Reading a nanobody interface, mutation by mutation

A glutamate projects from a helix of our target, an ABM domain-containing protein from Bacillaceae, placing a negative charge beside a largely hydrophobic surface.

The target sequence is: MLIIHAKSFVKPEFKEEYLEKVNVMIAGSRKEEGNVSYSLFQDTENENAFMMVEVWRDAEAVALHEKSDHFVQFVTNAKEFFSAPLELKVFAGEEAKLS

The starting nanobody is: EVQLLESGGGEVQPGGSLRLSCAASGFTTLPLYASWYRQAPGKQREWVSIIYLLGETKYAESVKGRFTISRDNAKNTLYLQMSSLRAEDTAVYYCARAYFPVYDGDEDGLDYWGQGTLVTVKP

Predicted structure:
Amino acid sequence: MLIIHAKSFVKPEFKEEYLEKVNVMIAGSRKEEGNVSYSLFQDTENENAFMMVEVWRDAEAVALHEKSDHFVQFVTNAKEFFSAPLELKVFAGEEAKLS
Amino acid sequence: EVQLLESGGGEVQPGGSLRLSCAASGFTTLPLYASWYRQAPGKQREWVSIIYLLGETKYAESVKGRFTISRDNAKNTLYLQMSSLRAEDTAVYYCARAYFPVYDGDEDGLDYWGQGTLVTVKP
């Protein structure tokens, strides 16, 4: 399993448009066979900072996601929304079993 | 301060090999999409290769089978292994990085560029 944290810093004047566009991407991403979960969180200490938390089955699933219409459409205009560079982290692993 | 710094360029005979490196420094979060471009004298800069978030690679038709892009994320370094070099490969080679994929060589999507390293393939 792959876990992706994509942290975005959104310009205040574009926040409503960002949320509208990113919700289209969330809906499309959740329909992908290889998607385990895809959720957006807002930083409680910075209302203009958001993190997409994504869980994917494997690297092939991520590669298919990067080629999807909903991802490509979002990325085409994404720089307009952001006040700082995107922060991306990828982790590989499995959910720990608790006794 | 963020920086991309290419190295490994030089003069080579036709059919020879070179390995270019691009070291990234100063980034709090490294942009994980990485690409090579080149600019021959008197021509526009052209896309050479890209490596995607999890290691999938793509190449321009003119270099397929001869060039290999790779990276070492522990060292924040991008590589271009060039073999079977031809006179038309003579160019300044630039590395570039982005937070989003750059499809089919769209330069406007790239966030950071290096200064370039010259590769000269002798006639």
């Amino acid at each position: 399993m792959l876990i992706i944290h994509a942290k975005s810093f959104v310009k205040p004047e574009f926040k409503e448009e960002y949320l509208e566009k990113v919700n289209v991407m969330i809906a499309g991403s959740r329909k992908e066979e290889g998607n385990v979960s895809y959720s957006l969180f807002q930083d409680t200490e910075n209302e203009n900072a958001f993190m997409m938390v994504e869980v994917w089955r494997d690297a092939e699933a991520v590669a298919l996601h990067e080629k999807s219409d909903h991802f490509v459409q979002f990325v085409t205009n994404a720089k307009e929304f952001f006040s700082a560079p995107l922060e991306l982290k990828v982790f590989a692993g499995e959910e720990a079993k608790l006794s | 301060e963020v920086q991309l710094l290419e190295s490994g360029g030089g003069e080579v005979q036709p059919g020879g090999s070179l390995r270019l490196s691009c070291a990234a420094s100063g980034f709090t979060t490294l942009p994980l999409y990485a690409s090579w471009y080149r600019q021959a004298p008197g021509k526009q800069r052209e896309w050479v290769s890209i490596i995607y978030l999890l290691g999938e690679t793509k190449y321009a038709e003119s270099v397929k089978g001869r060039f290999t892009i790779s990276r070492d994320n522990a060292k924040n370094t991008l590589y271009l292994q060039m073999s079977s070099l031809r006179a038309e490969d003579t160019a300044v080679y630039y590395c570039a990085r982005a937070y989003f994929p750059v499809y089919d060589g769209d330069e406007d999507g790239l966030d950071y560029w290096g200064q370039g390293t010259l590769v000269t393939v002798k006639p």

Nothing here is measured in a lab: every structure is computed, and every effect is judged from the predicted interface. Numbering runs sequentially along each chain, with no antibody scheme.

That glutamate is target E66, and at the start it accepts a hydrogen bond from binder Y33 in CDR1. CDR2 lies against target A59, V62, L88 and V90, while CDR3 reaches from F71 to L86.

Q: Binder Y99, in CDR3, rests on target P85 and L86. For predicted binding, is Y99F an improvement or a regression over the start?

A: Neither; it performs on par, and we keep Y99. Phenylalanine touches the same residues, so the hydroxyl appears dispensable.

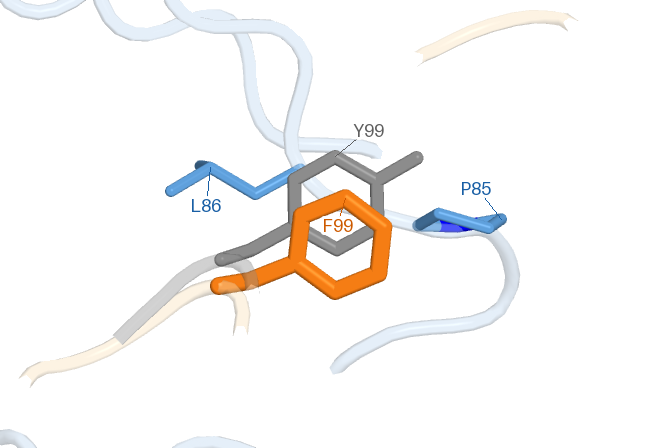
Y99F is shown with the old side chain gray, the new one orange, and target P85 and L86 blue. In every panel, a dashed line is a polar contact in that particular model; only those that persist from model to model count as bonds in the text.

Q: Binder L53, in CDR2, lies against target strand residues L88 and V90. Is predicted binding enhanced by L53P?

A: No, it is greatly diminished. The nanobody cannot be placed reliably, leaving no contacts to interpret. Proline may distort the loop, since it restricts the backbone and lacks an amide hydrogen.

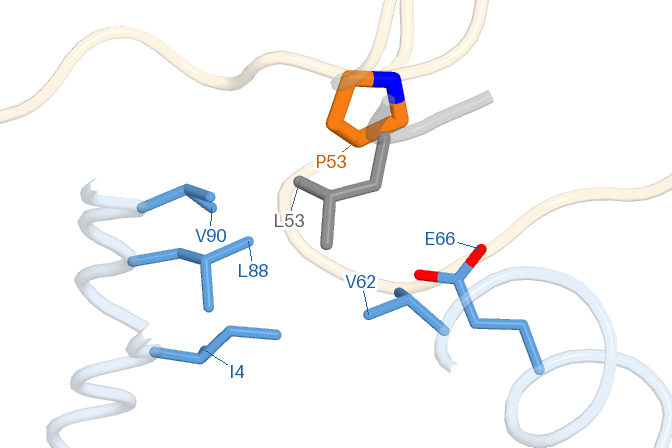
L53P is shown with target I4, V62, E66, L88 and V90.

Q: Binder L32, in CDR1, only grazes target L88. Is modelled binding impaired by L32P?

A: Not at all; it's enhanced, and this design becomes the running best. P32 settles against L88, and here proline's rigidity may steady a useful loop shape.

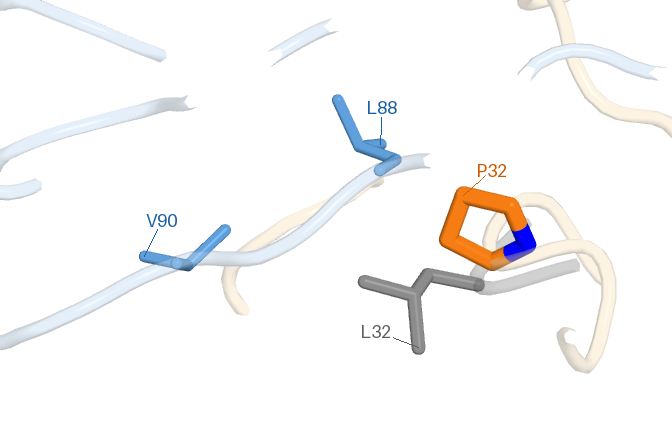
L32P is shown with target L88 and V90.

Q: Binder L53 touches target L88 and V90, and its backbone now hydrogen-bonds to E66. Does L53F favour or disfavour predicted binding?

A: It disfavours binding. The ring reaches target I4 as well as L88 and V90, but the backbone bond disappears and binder Y52 leaves E66. The extra bulk probably shifts the loop.

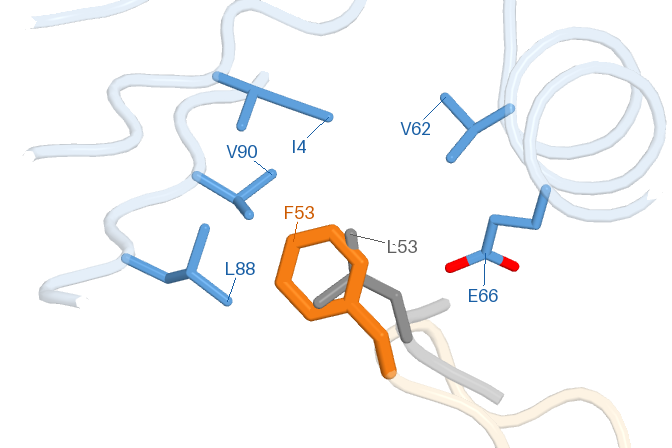
L53F is shown with target I4, E66, L88 and V90.

Q: Binder K58, in CDR2, has no lasting contact with the target. After K58D, is the nanobody predicted to bind worse than the running best?

A: No, better, and K58D is carried forward. D58 brushes target K67, so reversing the charge may relieve repulsion. Binder Y52 also meets K67 and the backbone of binder D108 hydrogen-bonds to target K79, although binder E56 loses its salt bridge to K67.

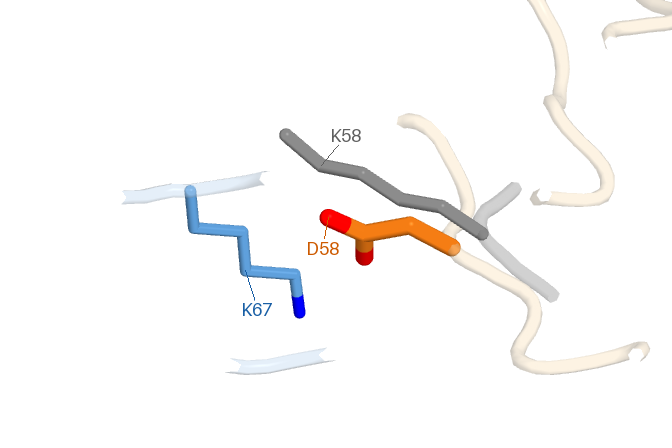
K58D is shown with target K67.

Q: Binder Y99 now rests only on target P85. In this setting, is Y99F a predicted improvement or a regression?

A: Neither; it comes out about level, and Y99 stays. F99 adds target L86 and binder E56 regains its salt bridge, with no evident benefit.

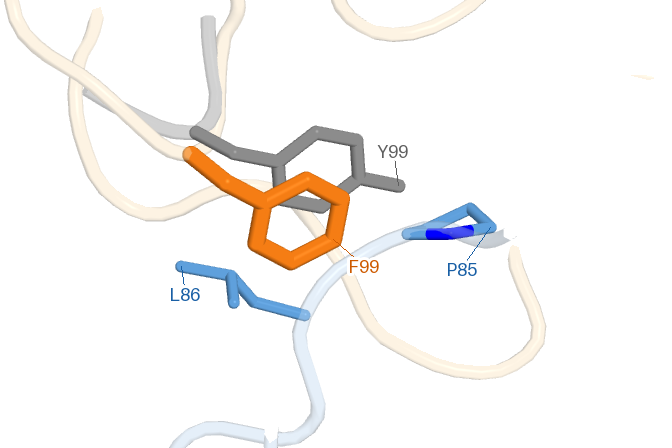
Y99F is shown with target P85 and L86.

Q: Binder E56, in CDR2, leans on target A63. Does E56S enhance computed binding?

A: Yes, and this is our new running best. Serine just skims target A63 and E66. A small, neutral side chain plausibly fits better while removing a negative charge near E66.

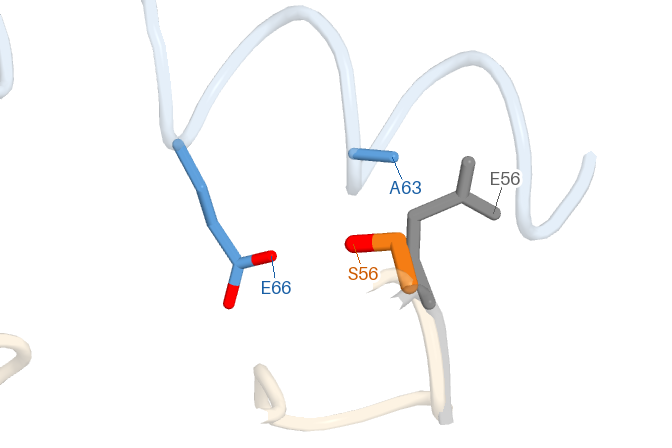
E56S is shown with target A63 and E66.

Q: Binder Y33 both presses against target E66 and hydrogen-bonds to it. Is predicted binding impaired by Y33R?

A: Yes, severely. Arginine forms a salt bridge with E66, but a flexible charged chain, costly to strip of water, apparently cannot replace the aromatic ring.

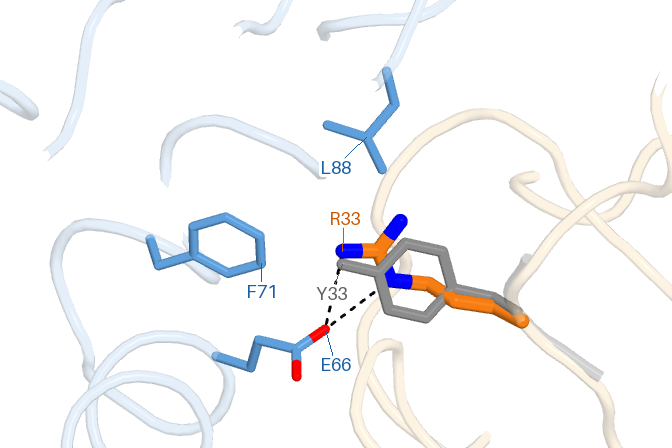
Y33R is shown with target E66, F71 and L88.

Q: Binder L54, in CDR2, sits against target A59 and V62. Does L54W favour or disfavour modelled binding?

A: It disfavours binding. Tryptophan keeps those neighbours and adds target L2 and V90, while binder P32 and Y99 pick up target L88 and L86, respectively. These gains don't explain the decline; perhaps the large ring fits awkwardly.

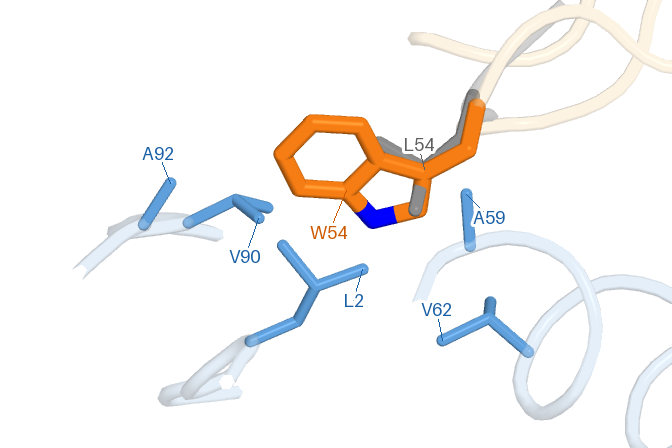
L54W is shown with target L2, A59, V62 and V90.

Q: Binder F100, in CDR3, nestles among target V75, A78, F82 and L86. After F100I, is the nanobody expected to bind worse than the running best?

A: No, better, so F100I is kept. Isoleucine touches target K79 and L86. Its compact, branched shape may suit the loop, though the contacts alone don't account for the gain.

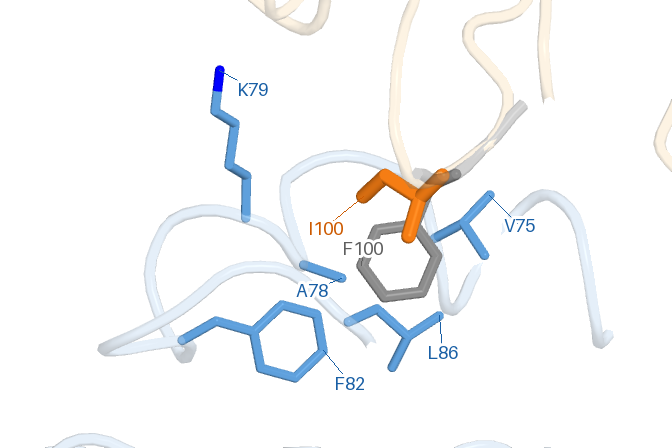
F100I is shown with target V75, A78, K79, F82 and L86.

Q: Binder L53 now engages the target through its backbone bond to E66. Is L53Q an improvement or a regression in predicted binding?

A: A large regression. Glutamine hydrogen-bonds to E66 and touches target L88, while binder I100 loses target L86. A polar amide is probably ill suited to these hydrophobic strand residues.

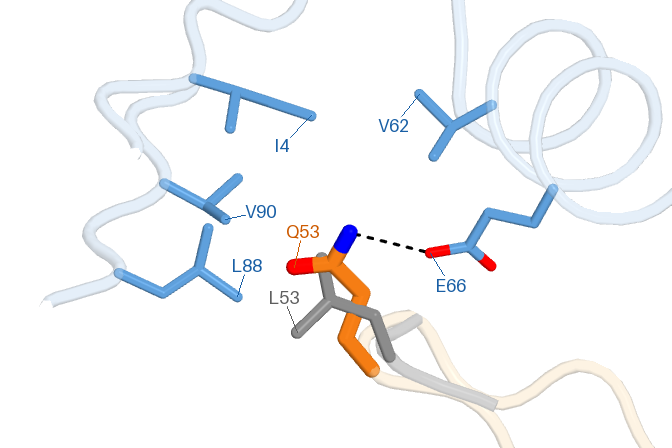
L53Q is shown with target I4, E66, L88 and V90.

Q: Binder S56 makes only light contact with target A63 and E66. Is modelled binding enhanced by S56L?

A: No, it is sharply diminished. Leucine presses on A63, binder L53 loses its backbone bond to E66, and binder I100 leaves target K79. A bulky hydrophobe here may push CDR2 out of position.

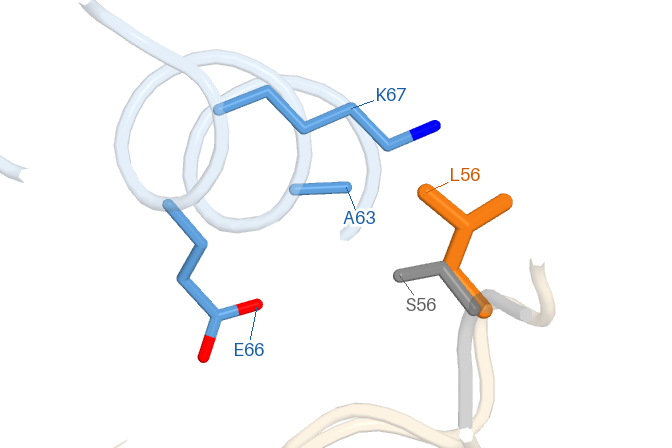
S56L is shown with target A63, E66 and K67.

Q: Binder D108, in CDR3, now only grazes target K79. Is computed binding impaired by D108R?

A: No, it's preserved, and the running best is unchanged. Arginine merely brushes target T76, N77 and K79. Tolerance of either charge suggests a peripheral position.

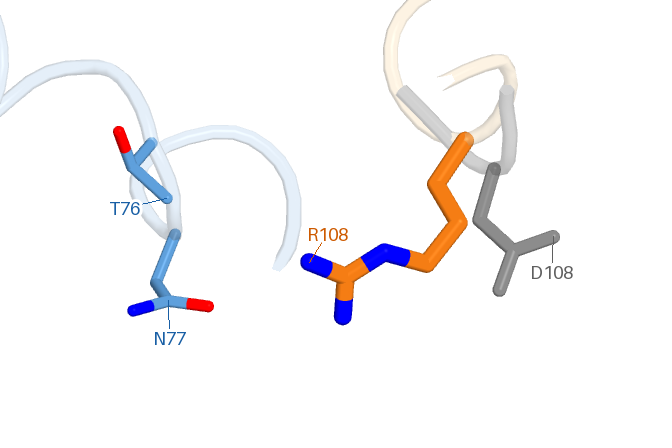
D108R is shown with target T76 and N77.

Q: Binder Y103, in CDR3, covers target F71, V72 and V75 and hydrogen-bonds to the backbone of E66. Does Y103N favour or disfavour predicted binding?

A: It disfavours binding. Asparagine makes no consistent contact, and binder I100 loses target L86. The new side chain seems too short and polar to cover this patch.

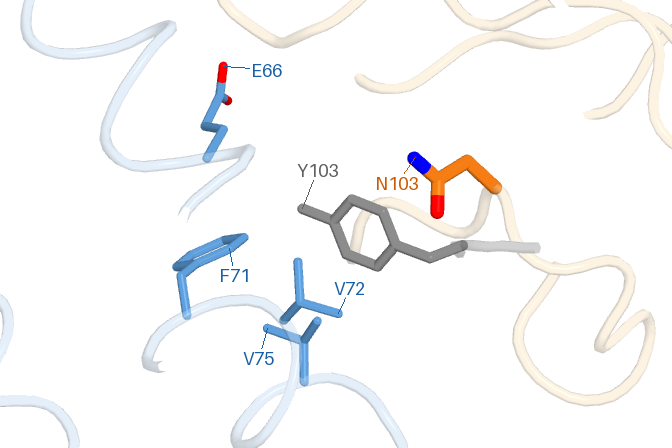
Y103N is shown with target E66, F71, V72 and V75.

Q: Binder P101, in CDR3, rests against target F71. After P101N, is the nanobody predicted to bind worse than the running best?

A: Yes, far worse. Asparagine still touches F71 and hydrogen-bonds to the E66 backbone, and binder I100 gains target F82. However, binder Y103 loses its own bond to that backbone and its contact with target V75. Proline likely holds CDR3 in the shape that positions Y103.

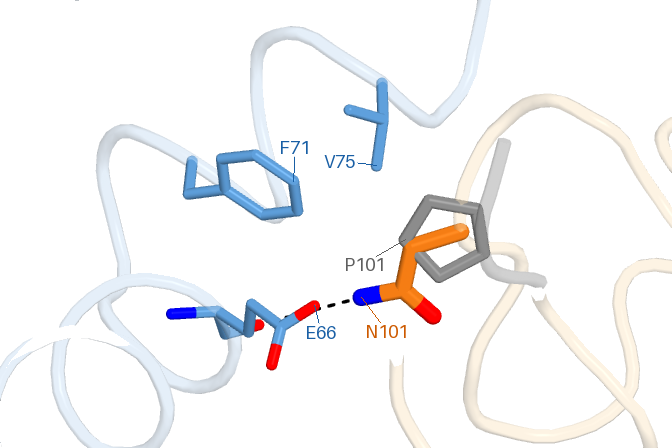
P101N is shown with target E66, F71 and V75.

Q: Binder Y52, in CDR2, lies across target E66 and K67. For modelled binding, is Y52K an improvement or a regression?

A: A regression. Lysine touches only E66, without a salt bridge. Binder I100 loses target K79 and L86, though binder Y99 gains L86 and binder P101 gains target V75. Lysine lacks the ring's broad face and may be repelled by K67.

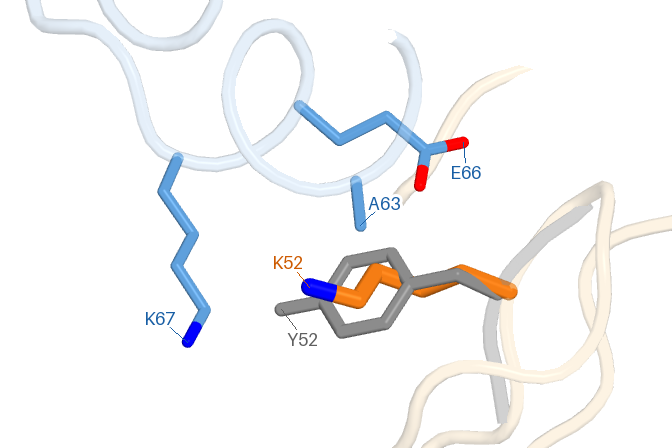
Y52K is shown with target A63, E66 and K67.

Q: Binder L54 contacts target A59, V62 and V90. Is predicted binding enhanced by L54D?

A: No, it is greatly diminished, and no trustworthy arrangement of the complex emerges. Burying a carboxylate among those nonpolar residues would probably be costly.

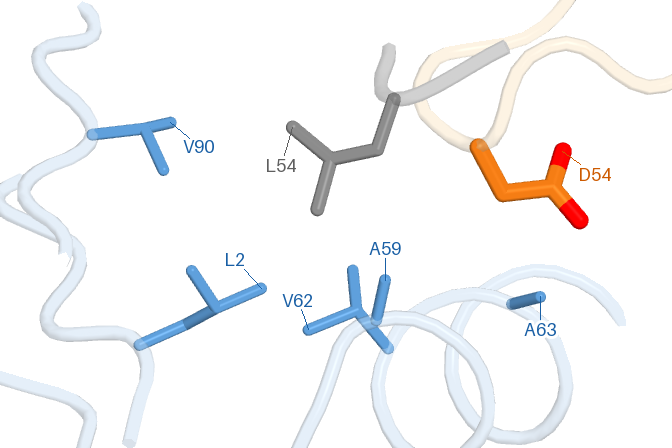
L54D is shown with target A59, V62 and V90.

The best design overall carries L32P, K58D, E56S and F100I. It ranks far above the start, and its interface is predicted with confidence.

Its sequence is: EVQLLESGGGEVQPGGSLRLSCAASGFTTLPPYASWYRQAPGKQREWVSIIYLLGSTDYAESVKGRFTISRDNAKNTLYLQMSSLRAEDTAVYYCARAYIPVYDGDEDGLDYWGQGTLVTVKP

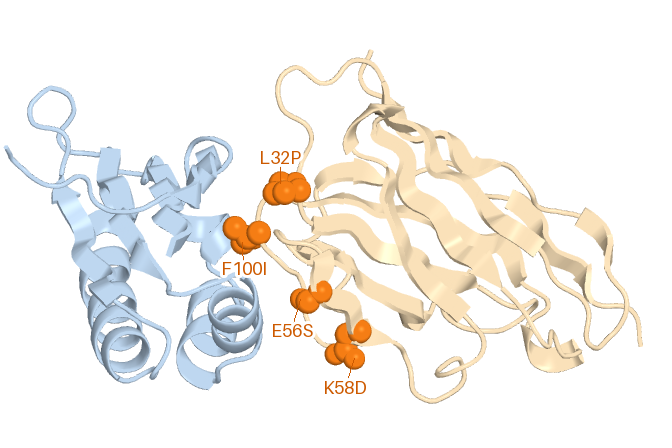
The final complex shows the target in pale blue and the binder in pale orange, with side chains that differ from the start as orange spheres.

What, then, does this target want? Around its E66, the predictions favour neutral partners that combine packing with hydrogen bonds: binder Y33, Y52 and Y103, and the backbone of L53. They favour leucine at binder positions 53 and 54, a small polar residue at 56, aspartate over lysine at 58 near target K67, and proline at 32.

In CDR3, they favour proline at 101 against target F71 and isoleucine over phenylalanine at 100. Binder D111 forms a salt bridge with target K79 in both the starting and final designs, though no mutation tests it. Position 99 accepts tyrosine or phenylalanine, and 108 either charge.

The predictions argue against trading the rings at binder 33 and 52 for positive charges, putting aromatic or polar residues at 53 and 54, and placing proline at 53, leucine at 56, or asparagine at 101 or 103. At this site, an added contact or salt bridge does not by itself mean better predicted binding.